Redesigning a minibinder against a DUF393 domain-containing protein

The binder covered a largely helical surface, rich in aromatic and aliphatic side chains, on a DUF393 domain-containing protein from Chloroflexota. It was a 65-residue minibinder with three helices.

Target sequence: MSKPLRPRMIWDGDCEFCRIWIEVWRKITGDEIEYTPYQQAASDYPHIPTSEFQAAVHLVAVDGTHTTGAKAVLGSLSSRHSWRWMLTLYNHLPLFRILSEGLYNHVATHRNFYLKITQLVFRK

Starting binder sequence: SEKKKEAAIVLLTKALLDGNYPAAFFILMGLMQADDEEALEKFVEIALEMLKEKAKKKKKKKKKK

Predicted starting complex, target first:
């Protein structure tokens, strides 16, 4: 597994919904997280199918550990001290973990609906 | 601002427990606009209306049965 110099968030560069949220997360995390489309990074991870990168975001830690979905999002946000409490809750409260992954999966499987909602709010 | 964040987190928890994922999504959108309280209030207001609408439909469904 490729070991990045910074934690790497891998996302679907062709997904407009994903792009909107990557920009939101990038504003929070700054330079602490490398945001790389899977179209650029896939050659480093030939054992992971494209469909898995399309299904959910992947966070690759500096030690090479992979996480996906809600854990990946909270992991990247935890690079900022003011957001670290969410990952702490995820790790210690099973109900928080179940609900956050449920919400992520619900949103990820209904992307067109949530894209329209997001566009109405952010794009005016 | 911390009070508004805390209230939003309580509302998020309620939306998730009710299975109202659209409401939960709007609250999260507001929370991720970190230093923009006006945006947070707008997103929470939308979420509150979604929670109220689902509650009214539940009561009407029970009355019909």
């Amino acid at each position: 597994m490729s070991k990045p110099l910074r934690p790497r968030m891998i996302w679907d560069g062709d997904c407009e919904f994903c792009r909107i949220w990557i920009e939101v997360w990038r504003k929070i995390t700054g330079d602490e997280i490398e945001y790389t489309p899977y179209q650029q990074a896939a050659s480093d991870y030939p054992h992971i199918p494209t469909s898995e990168f399309q299904a959910a975001v992947h966070l690759v830690a500096v030690d090479g550990t992979h996480t996906t979905g809600a854990k990946a999002v909270l992991g990247s946000l935890s690079s900022r001290h003011s957001w670290r409490w969410m990952l702490t809750l995820y790790n210690h409260l099973p109900l928080f973990r179940i609900l956050s992954e449920g919400l992520y999966n619900h949103v990820a499987t209904h992307r067109n609906f949530y894209l329209k909602i997001t566009q109405l709010v952010f794009r005016k | 601002s911390e009070k508004k964040k805390e209230a939003a987190i309580v509302l998020l928890t309620k939306a998730l427990l009710d299975g109202n994922y659209p409401a939960a999504f709007f609250i999260l959108m507001g929370l991720m606009q970190a230093d923009d309280e006006e945006a947070l209030e707008k997103f929470v207001e939308i979420a509150l209306e979604m929670l109220k609408e689902k509650a009214k439909k539940k009561k009407k469904k029970k009355k019909k049965k």

Nothing was measured at the bench: all structures and binding effects were computational predictions. Each candidate was made from the running best and compared with it.

Candidate 1. The swap p.Phe26Thr replaced a ring on binder helix 2 that lay against target Ile117 and Val121. As far as binding the target went, it was predicted to be beneficial, and it was kept. Threonine only grazed those residues, but binder Phe25 now reached target Ile117 and binder Pro22 reached target Phe113. Removing bulk may have let the helix settle better.

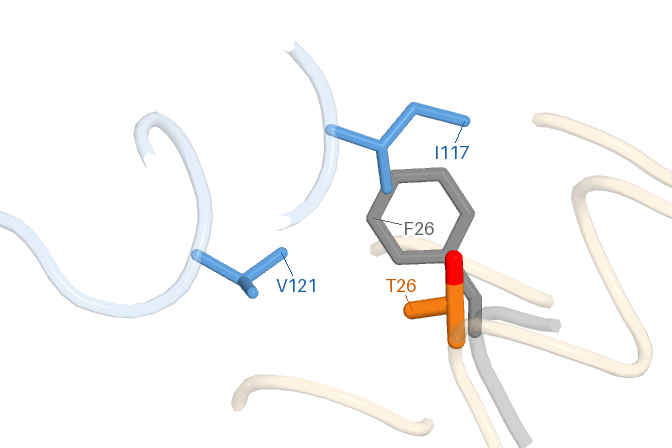
The p.Phe26Thr site, with the old side chain in gray, the new one in orange, and target Ile117 and Val121 in blue. Dashes in these pictures mark polar contacts in a single prediction; the text goes by what most predictions agree on, which may be fewer bonds.

Candidate 2. This combined p.Leu16Tyr, p.Leu28Lys, p.Leu31Met and p.Phe43Tyr. The three leucines had brushed target Leu99 and Leu103, Met86 and Leu103, and Trp83, respectively, while binder Phe43 rested on target Val121 and Phe122. The model suggested a far less potent binder than the running best, and the set was dropped. No reliable bound arrangement emerged. A charge near the target's nonpolar residues was a plausible liability, but no swap could be singled out.

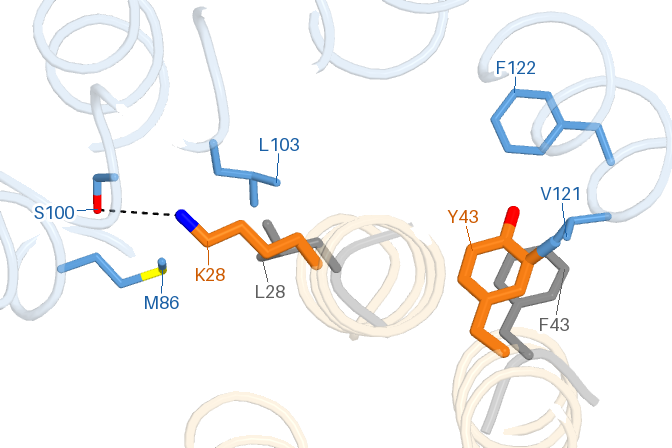
Swaps p.Phe43Tyr and p.Leu28Lys with target Met86, Ser100, Leu103, Val121 and Phe122.

Candidate 3. The swap p.Met32Gln altered a helix 2 residue nestled among target Trp21, Val24, Trp25, Ile28 and Trp83. Had the binder taken it on, the predicted result would have been a loss of binding, so methionine stayed. Glutamine hydrogen-bonded to target Trp25 but lost Val24. One bond probably did not repay the cost of placing an amide in so greasy a pocket.

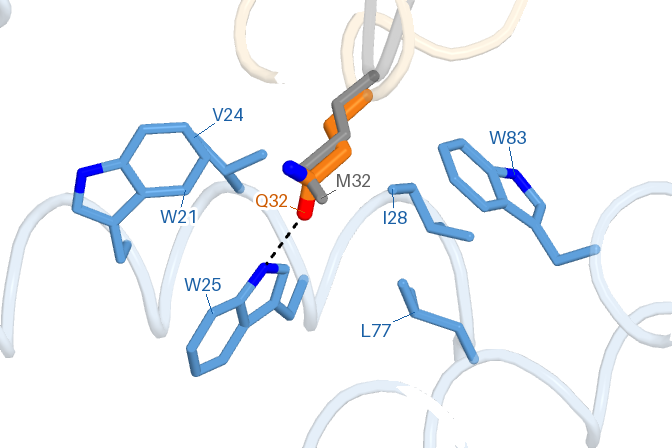
Swap p.Met32Gln among target Trp21, Val24, Trp25, Ile28, Leu77 and Trp83.

Candidate 4. On helix 1, p.Thr13Phe replaced a residue with no lasting target contact. For binding, the swap was computed to be beneficial, and it joined the running best. The new ring packed against target Phe96, probably covering hydrophobic surface that threonine was too short to reach.

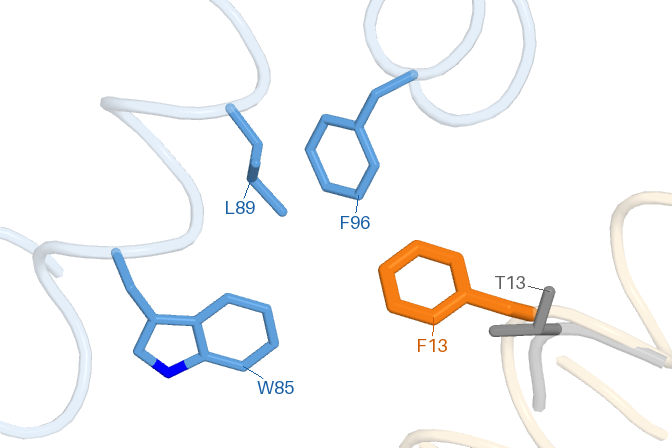
Swap p.Thr13Phe near target Trp85, Leu89 and Phe96.

Candidate 5. This paired p.Tyr21Pro with p.Lys42Arg. Binder Tyr21, on helix 2, had touched target Leu103 and His106, and binder Lys42, on helix 3, had hydrogen-bonded to the backbone of target Val121. The pair was predicted to leave the binder about as potent as the running best and was not adopted. Proline kept only His106, while arginine bonded to the backbone of target Lys124 and packed against that residue. Neither original side chain seemed essential.

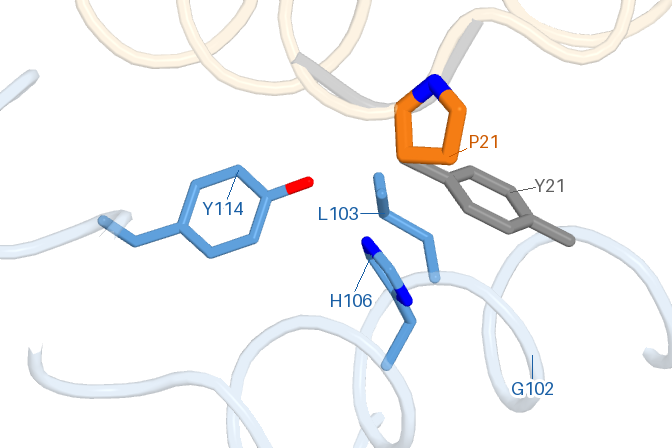
Swap p.Tyr21Pro with target Gly102, Leu103, His106 and Tyr114.

Candidate 6. Here p.Tyr21Pro and p.Lys42Arg returned alongside p.Gln33Val and p.Phe43Ala. Binder Gln33 had touched target Phe122, and binder Phe43 had touched both Val121 and Phe122. Taking on all four gave a predicted improvement in binding, and they were carried forward. Valine spanned target Val24 and Phe122, alanine retained Val121, and binder Thr26 and Met50 both gained target Ile117. Comparison with candidate 5 pointed to the swaps at 33 and 43, without separating them. A nonpolar residue at 33 and less bulk at 43 may have improved the fit.

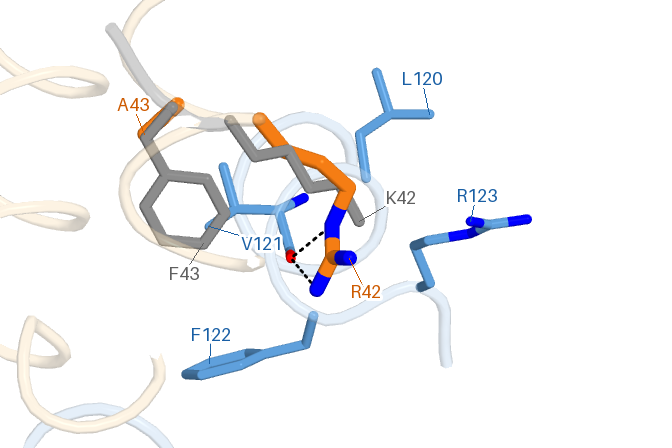
Swaps p.Lys42Arg and p.Phe43Ala beside target Leu120, Val121, Phe122 and Arg123.

Candidate 7. The reversal p.Arg42Lys removed an arginine that bonded to the backbone of target Val121 and leaned on target Arg123. As far as modelled binding went, it was roughly neutral, and arginine remained. Lysine bonded to the backbone of target Arg123 instead, suggesting that either flexible donor could find a partner near the target's C-terminus.

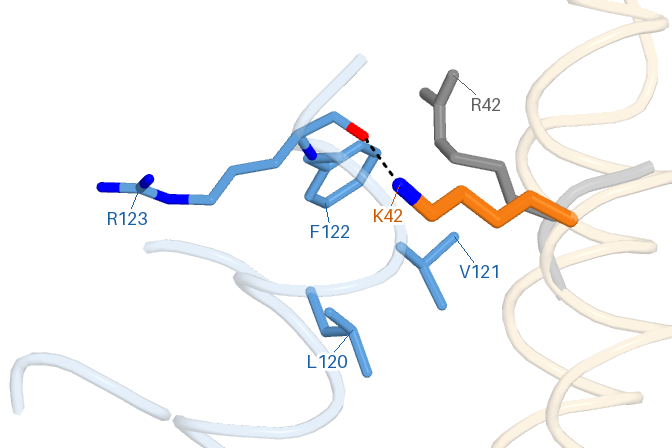
Swap p.Arg42Lys beside target Leu120, Val121, Phe122 and Arg123.

Candidate 8. The swap p.Leu12Ala shortened a helix 1 residue that only skimmed target Met86. It was expected to make the binder less potent than the running best and was discarded. Alanine made no steady contact. Binder Phe13 lost target Trp85, and binder Ala24 lost target Leu103, although binder Leu16 gained it. The leucine at 12 may have helped position its neighbours.

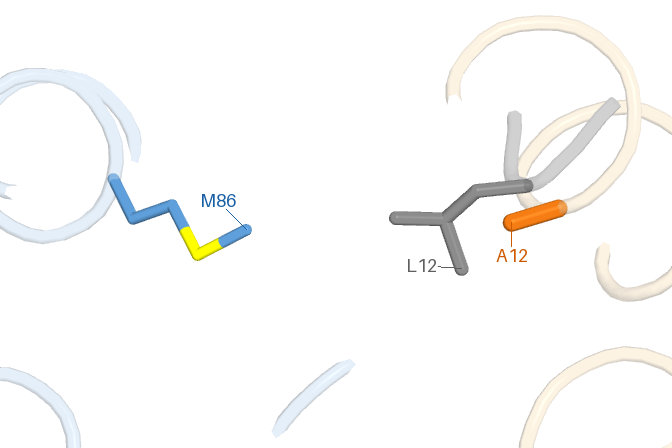
Swap p.Leu12Ala opposite target Met86.

Candidate 9. This combined p.Pro21Lys, where proline touched target His106, with p.Arg42Met, where arginine engaged target Val121 and Arg123. Had the binder adopted both, the computed result would have been little change in binding, so the running best stood. Lysine touched target Leu103 and His106, and binder Glu38 reached target Lys124. Methionine made only glancing contacts, so the backbone hydrogen bond from position 42 appeared dispensable in this setting.

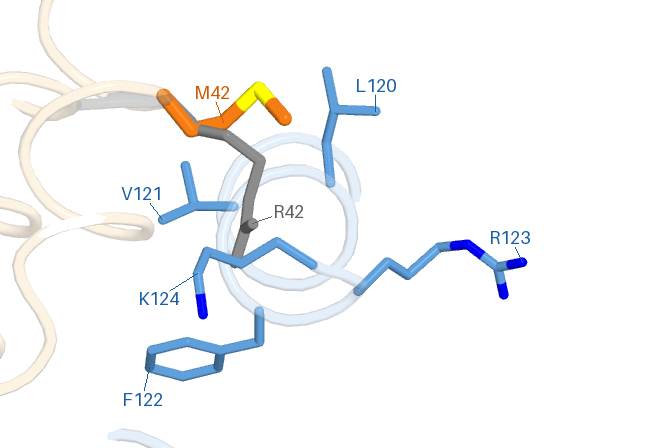
Swap p.Arg42Met with target Leu120, Val121, Phe122, Arg123 and Lys124.

Candidate 10. Helix 3 received p.Glu38Asp, p.Ala39Lys and p.Glu49Lys. Neither glutamate had a persistent target contact, and the alanine lay at the fringe of target Val121. For binding the target, the trio was predicted to be beneficial, and it was retained. Binder Lys39 packed on target Phe122, and binder Arg42 on target Val121, while positions 38 and 49 still made no steady contact. Lysine's hydrocarbon stem may have covered the aromatic ring, though its contribution was not isolated.

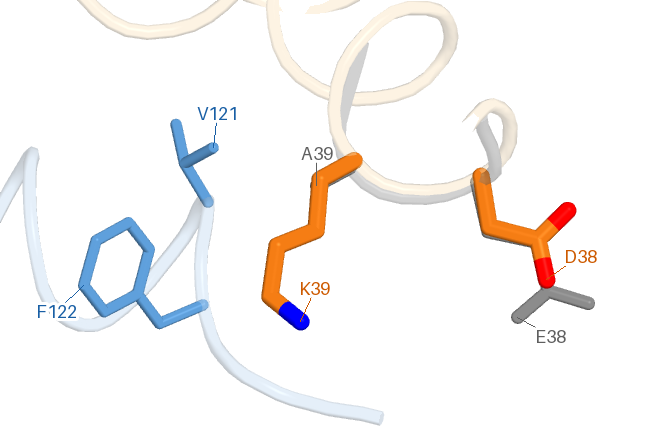
Swaps p.Ala39Lys and p.Glu38Asp near target Val121 and Phe122.

Candidate 11. The swaps were p.Pro22Ile, p.Met29Leu, p.Met32Asn and p.Arg42Leu. Binder Pro22 had touched target Phe113 and Tyr114, and binder Met29 had bridged target Trp21, Ile117, Thr118, Val121 and Phe122. Binder Met32 sat in its tryptophan-lined pocket, and binder Arg42 bonded to the target backbone. The set was predicted to render the binder less potent and was rejected. Isoleucine kept proline's partners, but Leu29 lost target Ile117 and Phe122, and Leu42 gave up the hydrogen bonds. Asparagine bonded to target Trp25, as glutamine had. Reduced reach at 29 and polarity at 32 were both plausible causes.

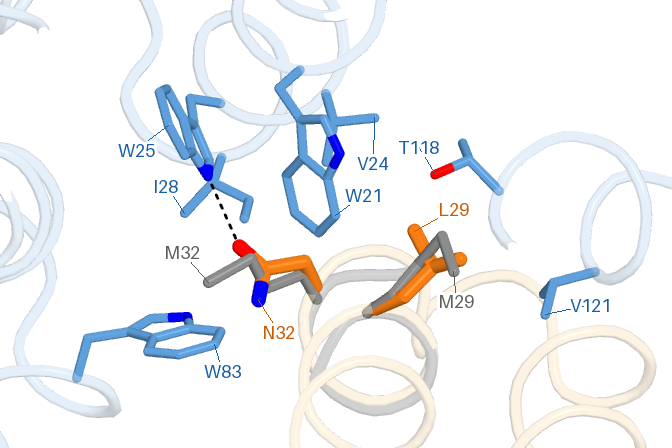
Swaps p.Met32Asn and p.Met29Leu with target Trp21, Val24, Trp25, Ile28, Trp83, Thr118 and Val121.

Candidate 12. This brought together p.Leu16Val, p.Met32Lys and p.Ile46Phe. The old residues had packed, respectively, on target Leu99, on Trp21, Ile28 and Trp83, and on Leu120. Taking them on would have meant a large predicted loss of binding, and none was kept. The complex could not be modelled with confidence. Burying a charge in the pocket at 32 was a likely penalty, though the other swaps may have contributed.

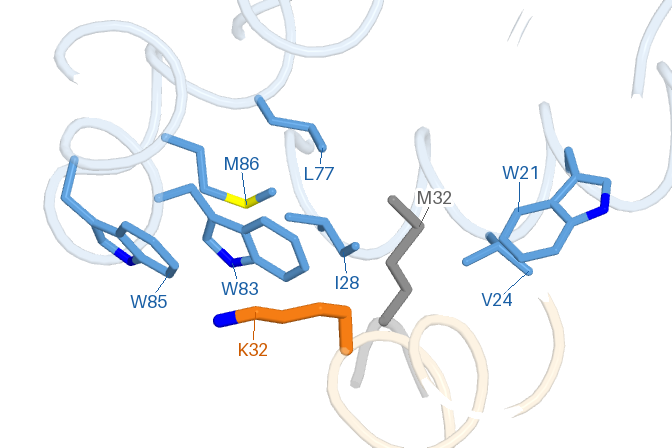
Swap p.Met32Lys among target Trp21, Val24, Ile28, Leu77, Trp83, Trp85 and Met86.

Candidate 13. The swaps were p.Phe25Tyr, p.Val33Leu and p.Met50Arg. Binder Phe25 had sat among target Phe17, Trp21, Val107, Tyr114 and Ile117. Binder Val33 touched target Val24 and Phe122, and binder Met50 touched target Ile117. In terms of predicted binding, the set was about neutral and was not carried forward. Tyrosine kept the ring's partners and added hydrogen bonds to target Trp21 and Thr118. Leucine kept valine's partners, whereas arginine left Ile117 and merely brushed target Phe113. Gains and losses may have cancelled.

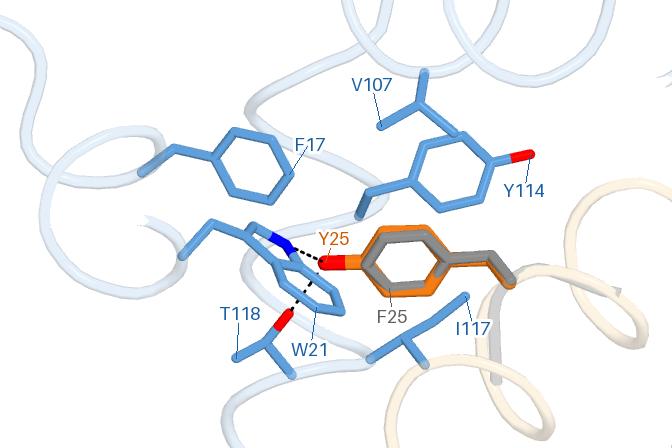
Swap p.Phe25Tyr among target Phe17, Trp21, Val107, Tyr114, Ile117 and Thr118.

Candidate 14. This combined p.Leu16Glu, p.Phe25Leu and p.Val33Ile. Binder Leu16 had rested on target Leu99, binder Phe25 in its aromatic pocket, and binder Val33 on target Val24 and Phe122. The calculation indicated a far less potent binder than the running best, and the swaps were abandoned. There was no trustworthy bound structure to inspect. A carboxylate facing leucine and the missing ring at 25 were both chemically reasonable suspects.

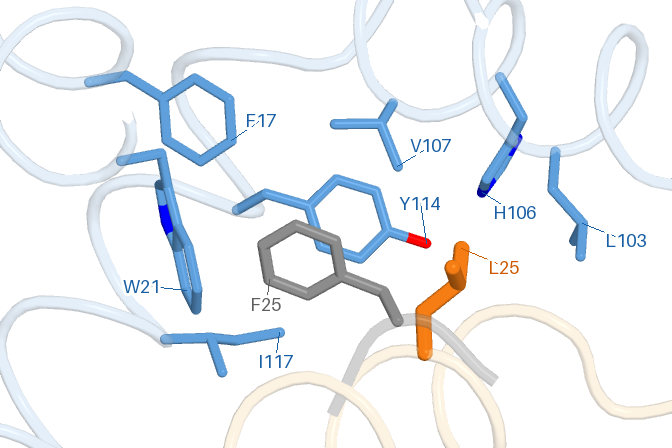
Swap p.Phe25Leu with target Phe17, Trp21, Leu103, His106, Val107, Tyr114 and Ile117.

Candidate 15. The swaps were p.Leu31Tyr on helix 2, where leucine scarcely met target Trp83, and p.Met50Tyr on helix 3, where methionine touched target Ile117. Adopting them gave a computed improvement in binding, and both entered the running best. Binder Tyr31 packed against target Trp83, Trp85 and Met86, while binder Tyr50 covered target Phe113 and Ile117. The broad rings probably extended the hydrophobic interface, but their shares of the gain were unknown.

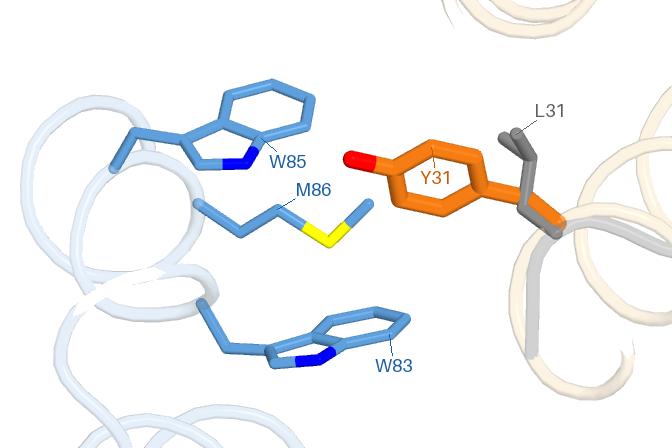
Swap p.Leu31Tyr beside target Trp83, Trp85 and Met86.

Candidate 16. The swap p.Met32Trp enlarged the residue held by target Trp21, Trp25, Ile28 and Trp83. As far as binding the target went, it was predicted to be detrimental, and methionine was retained. Tryptophan kept those partners and also reached target Val73 and Leu77, so lost packing did not explain the result. The rigid ring may have strained a pocket better suited to a flexible nonpolar chain.

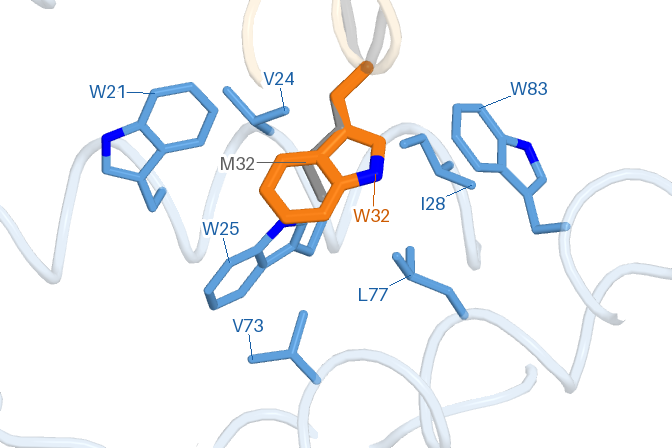
Swap p.Met32Trp among target Trp21, Val24, Trp25, Ile28, Val73, Leu77 and Trp83.

Candidate 17. This paired p.Ile9Met on helix 1, where isoleucine lay on target Trp85, with p.Leu28Met on helix 2, where leucine lightly touched target Met86. The pair was expected to make the binder less potent and was set aside. Binder Met9 still met target Trp85, binder Met28 had no steady partner, and other binder residues gained contacts. These changes offered no clear explanation.

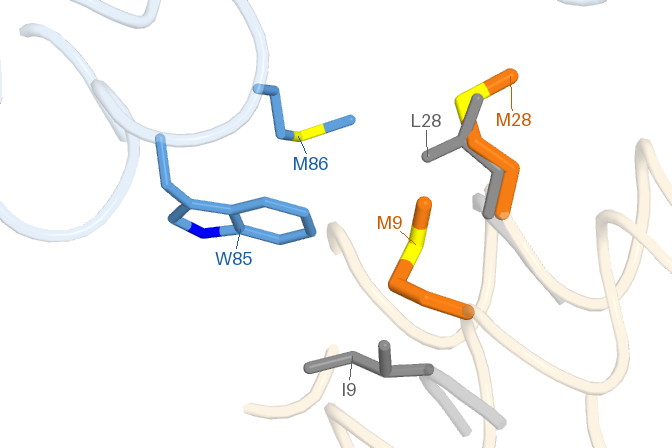
Swaps p.Ile9Met and p.Leu28Met near target Trp85 and Met86.

Candidate 18. The swaps were p.Phe25Ile, in the pocket lined by target Phe17, Trp21, Val107, Tyr114 and Ile117, and p.Val33Asn, where valine touched target Val24 and Phe122. Had the binder taken them on, the predicted result would have been a large loss of binding, so neither was kept. Isoleucine gained target Leu103 but lost Phe17, Trp21 and Ile117, and asparagine lost target Phe122. An underfilled pocket and an amide on nonpolar surface may both have mattered.

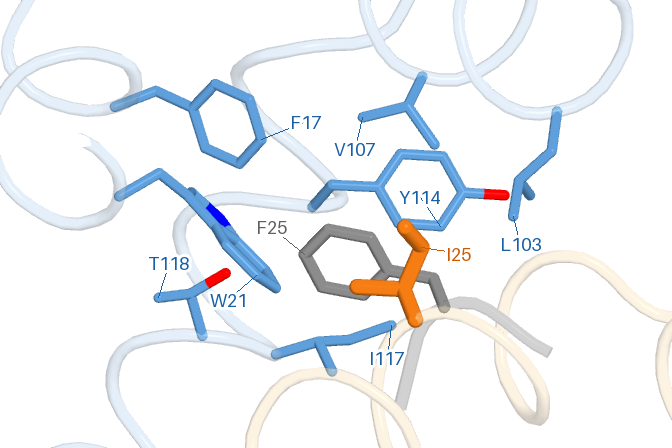
Swap p.Phe25Ile with target Phe17, Trp21, Leu103, Val107, Tyr114, Ile117 and Thr118.

Candidate 15 was the best design overall, carrying the swaps from candidates 1, 4, 6, 10 and 15. It was predicted to bind far better than the starting design, with a confidently modelled interface.

Final binder sequence: SEKKKEAAIVLLFKALLDGNPPAAFTILMGYMVADDEDKLERAVEIALKYLKEKAKKKKKKKKKK

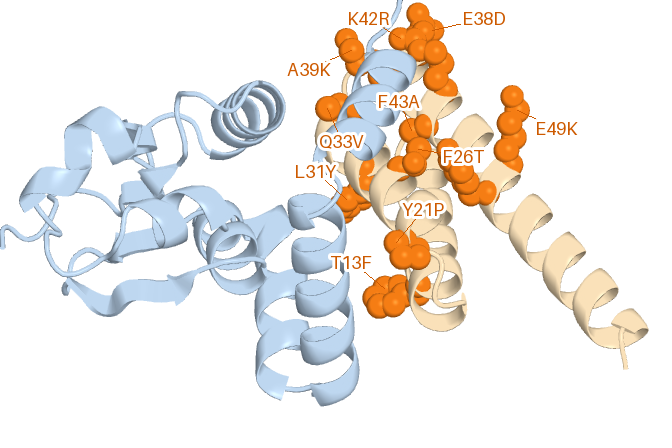
The final complex, with the target in pale blue, the binder in pale orange, and side chains differing from the start as orange spheres.

The predictions favored a mostly hydrophobic interface centred on binder helix 2. They favored an aromatic ring at 25, against target Phe17, Trp21 and Tyr114, and methionine at 29, spanning target Trp21 and the stretch from Ile117 to Phe122, although neither position was varied alone. At 32, methionine was preferred to both a polar and a bulkier replacement. Position 33 suited an aliphatic residue facing target Val24 and Phe122.

Around that core, the predictions favored phenylalanine at 13 against target Phe96, leucine at 12, and threonine over phenylalanine at 26. Tyrosines at 31 and 50, lysine at 39 and alanine at 43 were favored as parts of combinations, while positions 21 and 42 tolerated varied side chains. The choices to avoid were polar, charged or oversized residues at 32, loss of the ring at 25 and, more tentatively, replacement of binder Leu16 or Leu28, which was tried only in combinations that fared worse.